# Mutating a minibinder against Immunity protein 50

The target is Immunity protein 50 from Streptomyces, possibly a single domain of it.

Target sequence: MQIKCETWVPSHETRMLDLADIPLVYRDAKESASPTFTWNDLGDEVLIVVVGDDYSTVTLMREDTFYNLAISDSVDMREIQVSGDIAMWPEGQVLPRELGLEVLLRVPDVESLVREYRWEEQ

Starting binder: SKALRKIIEALEKKGGKKNEKLRKKVIEALREVFEDDDDDSDDEKLDKFMEFLKMNPSLFFAVARLLGLSGVPSFAEQRDELREIIEEAR

Folding the sequences together gives this model.
């Protein structure tokens, strides 16, 4: 099982990582490179983790619907970096950096993720 | 507008019934952006749509999925794909 790691700055680079490599690569990742981690790309269930220096976001796609992991109800918007650009994200769905790693390491067990975390439909 | 119609047609071919919810959301956003800018060129309309996606990240992933793009595409990559759809119809 492999995880796609993409960085976008200074140029678009892609690495396919085994699960064992994920903790080191994730923890070394820099927001300045705009890193993302994707499990099961183009599959029926997809997990996308965006990583910043002191935050992460987690998006789950299943049954053709996107869900963001939420840790509060705050709907205030916050700037994050996605694929080399600034995007606005609900503050309640901007997570501690290490939570993104914790979730990423749980793939492919999507059912446990759905059961144990709060997901907001997009 | 002509560009809007072509994009909608392309998105409808991609999804069938499977992506109907996602497609409906994206088409609604496209109509809002393209119908309000009578004087704008196709490039200006695309720029406005990309700015809209930066403010509405749930749609960013939806557009990428509907276009069949791999990974987490850049905003520039999504813009280029939409531009190609418009150009192919001319």
């Amino acid at each position: 099982m492999q995880i796609k790691c993409e960085t976008w700055v200074p140029s678009h680079e892609t690495r396919m990582l085994d699960l064992a490599d994920i903790p080191l690569v994730y923890r070394d990742a820099k927001e300045s490179a705009s890193p993302t981690f994707t499990w099961n790309d183009l599959g029926d269930e997809v997990l996308i983790v965006v990583v910043g220096d002191d935050y992460s976001t987690v998006t789950l796609m299943r049954e053709d619907t996107f869900y963001n992991l939420a840790i509060s109800d705050s709907v205030d918007m916050r700037e994050i970096q996605v694929s080399g650009d600034i995007a606005m994200w609900p503050e309640g769905q901007v997570l501690p950096r290490e939570l993104g790693l914790e979730v990423l390491l749980r793939v492919p067990d999507v059912e446990s993720l759905v059961r144990e975390y709060r997901w907001e439909e997009q | 507008s002509k560009a809007l119609r072509k994009i909608i047609e392309a998105l409808e071919k991609k999804g069938g019934k499977k992506n109907e919810k996602l497609r409906k959301k994206v088409i609604e956003a496209l109509r809002e952006v393209f119908e309000d800018d009578d004087d704008d060129s196709d490039d200006e309309k695309l720029d406005k749509f990309m700015e809209f996606l930066k403010m509405n990240p749930s749609l960013f992933f939806a557009v990428a999925r509907l276009l069949g793009l791999s990974g987490v595409p850049s905003f520039a990559e999504q813009r280029d794909e939409l531009r190609e759809i418009i150009e192919e119809a001319r």

All structures and binding effects here are model predictions, not experimental findings.

## Trial 1: E20K/G71E

Binder Glu20 has no steady contact, while loop residue Gly71 makes a backbone hydrogen bond to target Asp41. The mutations may render the binder more potent than the starting design, and this variant becomes the parent.

Lys20 only grazes target Asp64. Glu71 keeps the backbone bond, adds a bond to target Leu42's backbone and lies against Thr38, Val46 and Ile48. Filling this space plausibly outweighs repulsion from Asp41, although neither mutation is tested alone.

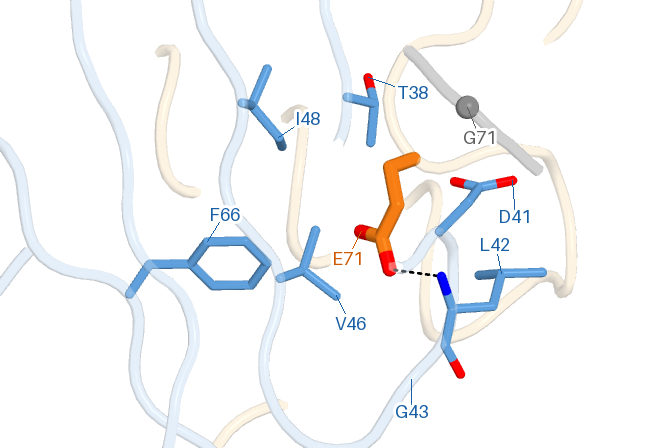
G71E near target Thr38, Asp41, Leu42, Val46 and Ile48, with the old side chain gray, the new one orange and target residues blue. The close-ups each come from a single predicted structure, whose polar contacts are dashed; the text goes by what most predictions agree on, which may be fewer bonds.

## Trial 2: K18R/E71R

Binder Lys18 forms a salt bridge with target Asp44, and Glu71 sits beside target Asp41. The variant's predicted grip loosens sharply, so the parent stays.

Arg18 preserves the bridge, but Arg71 trades all of glutamate's contacts for target His12. A positive charge near Asp41 looks attractive, yet the longer side chain may not fit.

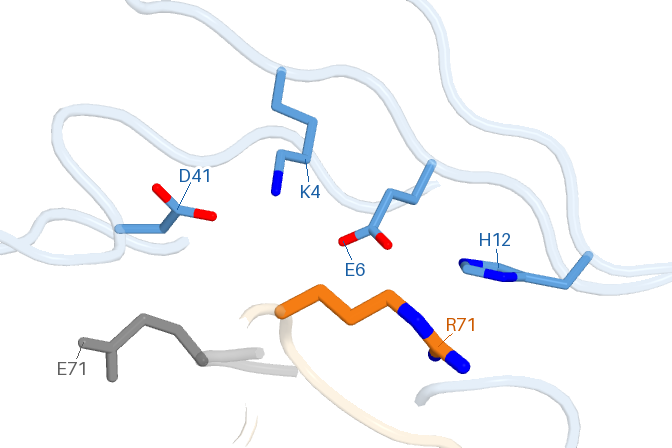
E71R with target Lys4, Glu6, His12 and Asp41, the old binder laid onto the new pose.

## Trial 3: L22Y/R65A

Binder Leu22, in helix 2, rests on target Asp64 and Phe66. Arg65, in helix 4, touches target Leu42 and Met61 and bonds to Gly43's backbone. Modelled binding is greatly diminished, and both mutations are dropped.

Tyr22 gains hydrogen bonds to the backbone of target Phe66 and Gln122, but Ala65 scarcely reaches the target. The new bonds may not repay that lost packing.

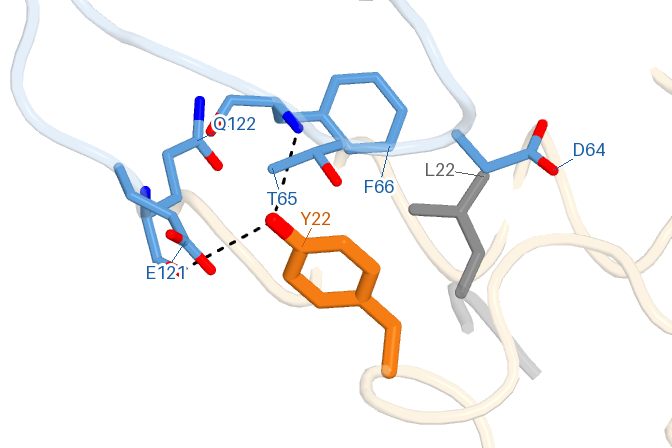
L22Y beside target Asp64, Phe66 and Gln122.

## Trial 4: N19Y/S58N

Binder Asn19, in a loop, brushes target Asp64, and Ser58, in helix 4, meets target Gln122. The N19Y/S58N form is predicted to grip more tightly and becomes the parent.

Tyr19 leans more fully on Asp64, while Asn58 stays against Gln122. Larger side chains may cover more surface, but the contacts explain little else.

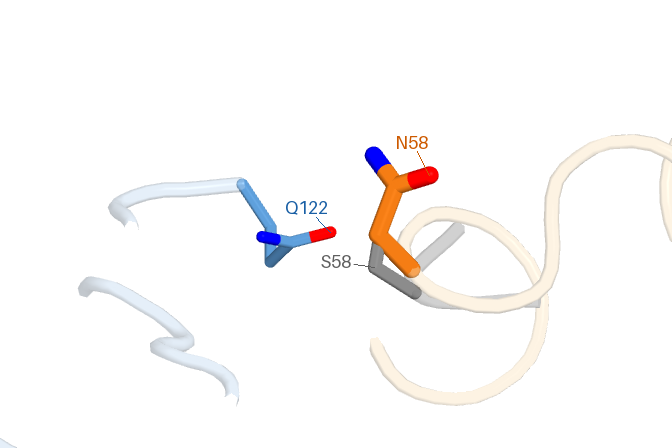
S58N next to target Gln122.

## Trial 5: A64Y/S70D

Binder Ala64, in helix 4, has no steady partner, and loop residue Ser70 skims target Lys4, Asp41 and Leu42. The prediction is a large regression from the parent, which is kept.

Asp70 makes a backbone bond to Lys4, while Tyr64 hardly engages the target. Binder Glu71 loses its hold on target Thr38 and Asp41, suggesting that the bulky ring or the added charge displaces the loop.

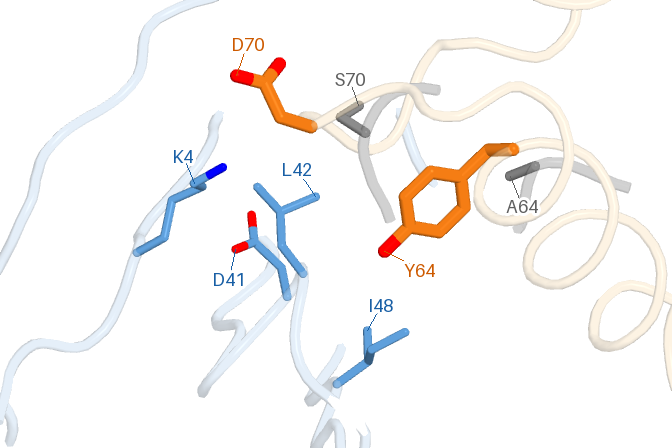
S70D and A64Y with target Lys4, Asp41, Leu42 and Ile48.

## Trial 6: E71G/V72L

Binder Glu71 lies against target Thr38, Val46 and Ile48, and neighboring Val72 touches target Trp8 and Ile48. The pair is expected to lower affinity greatly and is discarded.

Leu72 gains backbone bonds to target Glu6 and Ser83, but Gly71 retains only its bond to Asp41. Glycine removes packing and makes a loop more flexible, and either could be costly.

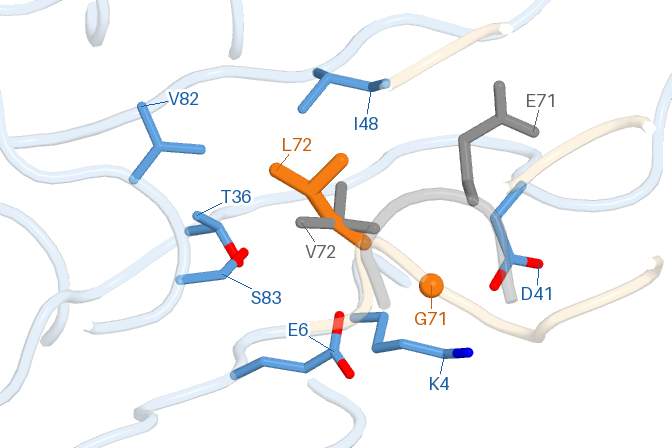
V72L and E71G near target Glu6, Asp41, Ile48 and Ser83.

## Trial 7: F61K/E71G

Binder Phe61, in helix 4, nestles among target Ile48, Thr59, Phe66 and Trp89, and Glu71 lies by target Val46 and Ile48. These mutations may leave the binder far less potent, so the parent stands.

Lys61 hydrogen-bonds to Thr59 but loses Trp89. A charge probably suits this largely hydrophobic patch poorly, though Gly71 again sheds contacts and could explain the loss.

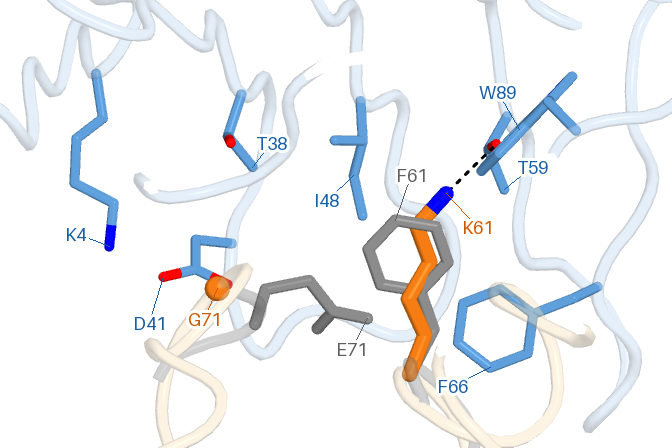
F61K and E71G with target Asp41, Ile48, Thr59, Phe66 and Trp89.

## Trial 8: E71G/V72I

Binder Glu71 and Val72 both touch target Ile48, with Val72 also reaching Trp8. The computed grip loosens greatly, and neither mutation is kept.

Ile72 holds Ile48 but not Trp8, and Gly71 has only its backbone bond. Three large losses sharing E71G make glycine the leading suspect.

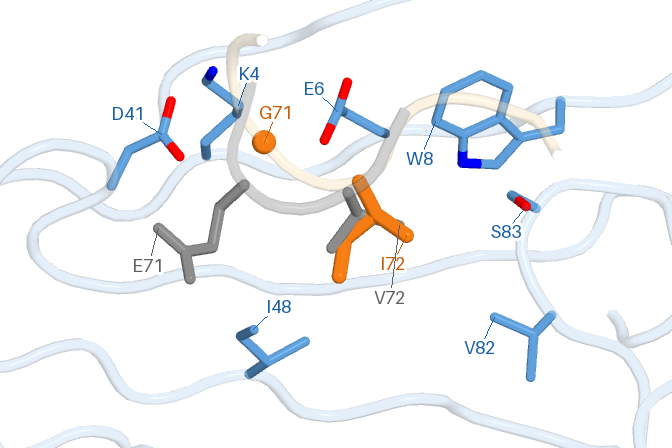
V72I and E71G near target Trp8, Asp41 and Ile48.

## Trial 9: L22A/L69K

Binder Leu22 covers target Asp64 and Phe66, while loop residue Leu69 just reaches target Leu42. Predicted binding is much diminished, leaving the parent in place.

Ala22 keeps only Phe66, Lys69 finds no partner, and binder Arg65 loses target Leu42 and Gly43. Either leucine may help support this edge of the interface.

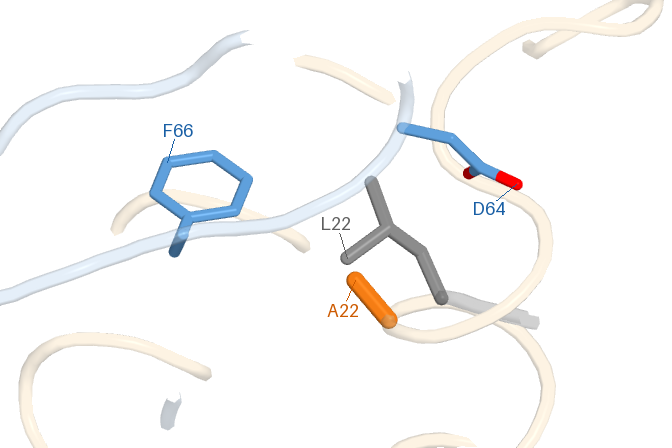
L22A beside target Asp64 and Phe66.

## Trial 10: N58S/E71G

Binder Asn58, against target Gln122, and Glu71, beside target Asp41, both revert to their starting residues. This form is predicted to grip far less tightly and is set aside.

Ser58 still meets Gln122, whereas Gly71 gives up target Thr38, Val46 and Ile48. The contacts again point toward position 71.

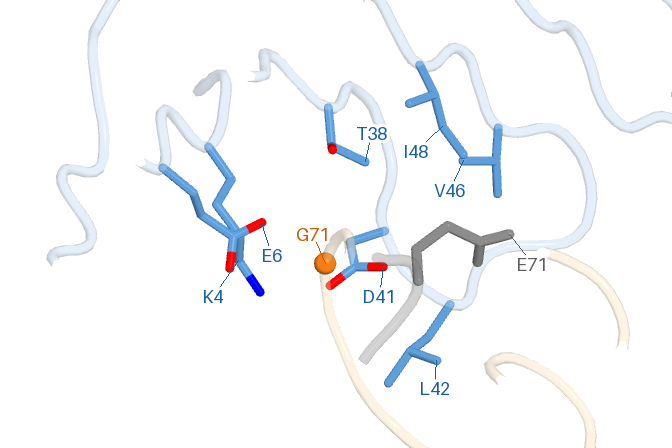
E71G with target Thr38, Asp41, Leu42, Val46 and Ile48.

## Trial 11: F60H/V72L

Binder Phe60, in helix 4, lightly touches target Val82 and Ser83, and Val72 rests on target Trp8 and Ile48. The variant is a predicted improvement and takes over as parent.

His60 hydrogen-bonds to Ser83, which a phenyl ring cannot do. Leu72 contacts Trp8 and Ser83 and makes backbone bonds to target Glu6 and Trp8, while binder Glu71 shifts to target Thr14. These bonds may explain the gain. V72L also appeared in trial 6, which suggests glycine was the problem there.

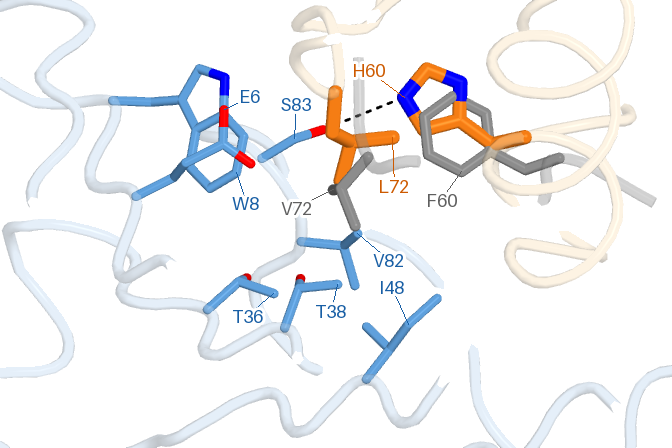
V72L and F60H near target Glu6, Trp8, Val82 and Ser83.

## Trial 12: R65W/E71L

Binder Arg65 now only brushes target Asp41, Val46 and Met61. Glu71 bonds to target Thr14, close to the like charge of Glu6. The mutations are expected to lower affinity and are not retained.

Trp65 spreads over target Val46, Ile48, Met61 and Phe66, but Leu71 touches Thr14 without bonding, and binder His60 loses its bond to target Ser83. Extra packing apparently fails to offset the lost hydrogen bonds.

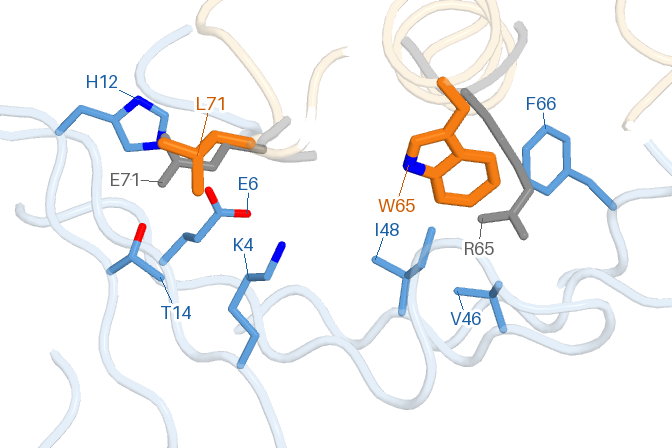
R65W and E71L with target Thr14, Val46, Ile48 and Phe66.

## Trial 13: N58G/E71G

Binder Asn58 now hydrogen-bonds to target Thr59 and Asn68 and touches Phe66 and Gln122, while Glu71 bonds to target Thr14. The glycines may render the binder much less potent, so the parent remains.

Gly58 barely reaches Gln122, and Gly71 returns to the backbone bond with target Asp41. Both lose their side-chain bonds, and glycine may also destabilize helix 4.

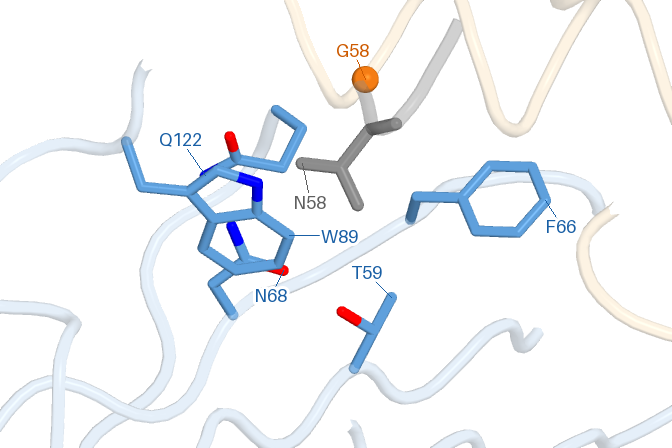
N58G near target Thr59, Phe66, Asn68 and Gln122.

## Trial 14: F52L/R65I

Binder Phe52, in helix 3, has no steady target contact, and Arg65 skims target Asp41, Val46 and Met61. The predicted grip tightens, making this variant the parent.

Leu52 stays clear of the target, while Ile65 settles against target Leu42 and Phe66. Binder Lys18 and Tyr19 gain bonds to Leu42's backbone. A medium hydrophobic residue plausibly fits position 65 well, though Leu52 could contribute through the binder's fold.

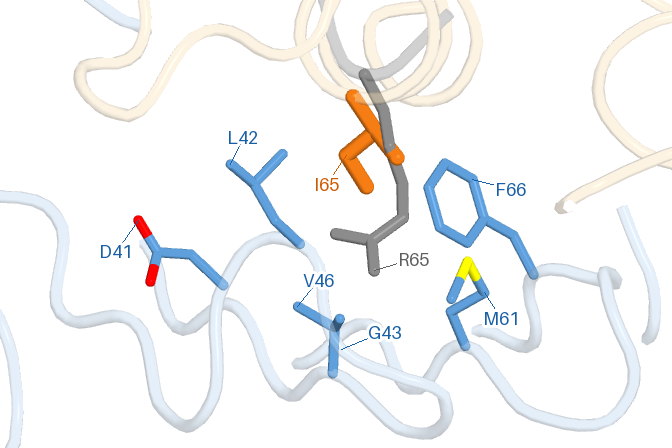
R65I among target Leu42, Val46, Met61 and Phe66.

## Trial 15: P57Y/H60A

Binder Pro57, in helix 4, lies against target Val82 and Trp89, and His60 bonds to target Ser83. Modelled binding is strongly diminished, and the parent is kept.

Tyr57 retains both partners and takes over the Ser83 bond, while Ala60 loses contact. Binder Lys18 and Tyr19 lose their bonds to target Leu42, hinting that the larger ring shifts the binder.

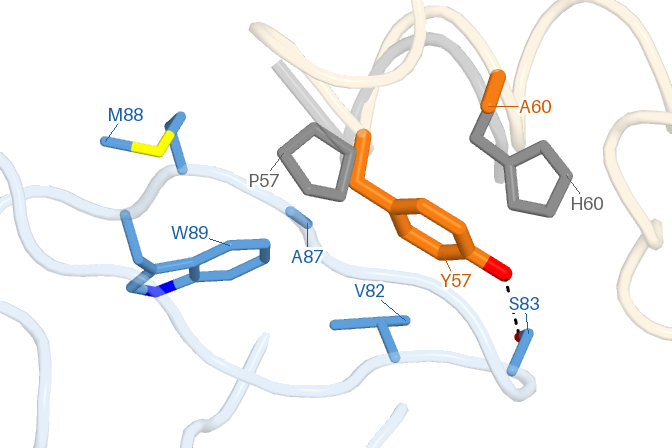
P57Y and H60A with target Val82, Ser83 and Trp89.

## Trial 16: S70D/Q78M

Binder Ser70 makes a backbone bond to target Lys4, and Gln78, in helix 5, has no steady contact. This form is predicted to grip about as tightly, so the parent stays.

Asp70 keeps the bond, which needs no particular side chain, and Met78 finds no partner. This casts suspicion on A64Y in trial 5, although that parent differed.

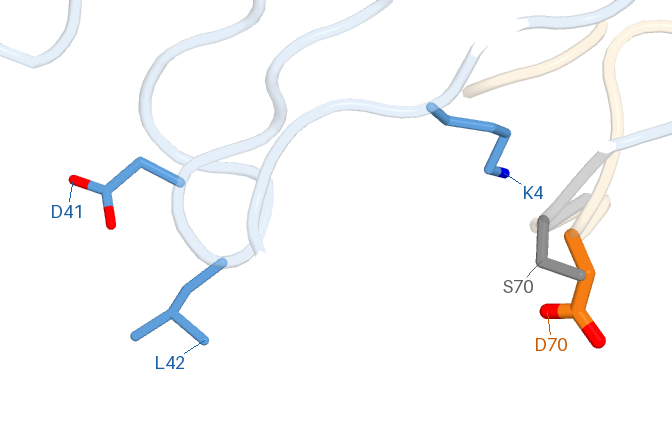
S70D near target Lys4, Asp41 and Leu42.

## The resulting design

The best design comes from trial 14 and carries N19Y/E20K/F52L/S58N/F60H/R65I/G71E/V72L. It is predicted to bind far better than the start, with a confidently modelled interface.

Final binder: SKALRKIIEALEKKGGKKYKKLRKKVIEALREVFEDDDDDSDDEKLDKFMELLKMNPNLHFAVAILLGLSELPSFAEQRDELREIIEEAR

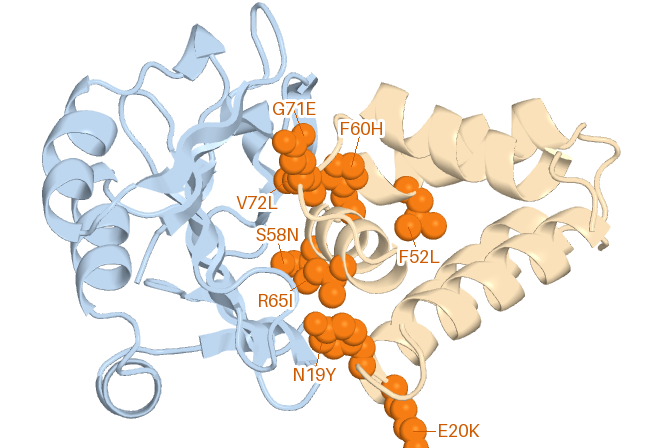
The final complex, with the target pale blue, the binder pale orange and side chains that differ from the start as orange spheres.

## What this target wants

The predictions favor hydrophobic packing flanked by hydrogen bonds, though paired mutations make each preference an inference. Binder Phe61 covers target Ile48, Phe66, Val82 and Trp89, supported by compact Pro57 and medium-sized Leu22 and Ile65. Binder positions 58 and 60 suit polar side chains: asparagine for target Thr59 and Asn68, and histidine for target Ser83.

In the binder's loops, the models favor glutamate at 71 despite nearby acids, leucine at 72 against target Trp8, and tyrosine at 19 by target Leu42 and Met61. Binder Lys18 and Lys54 supply salt bridges to target Asp44 and Asp85.

Above all, the predictions argue against glycine at binder position 71, and arginine and leucine there also accompany losses. They likewise discourage a charge at 61, alanine or tyrosine at 22, alanine or tryptophan at 65, and bulky rings at 57 or 64.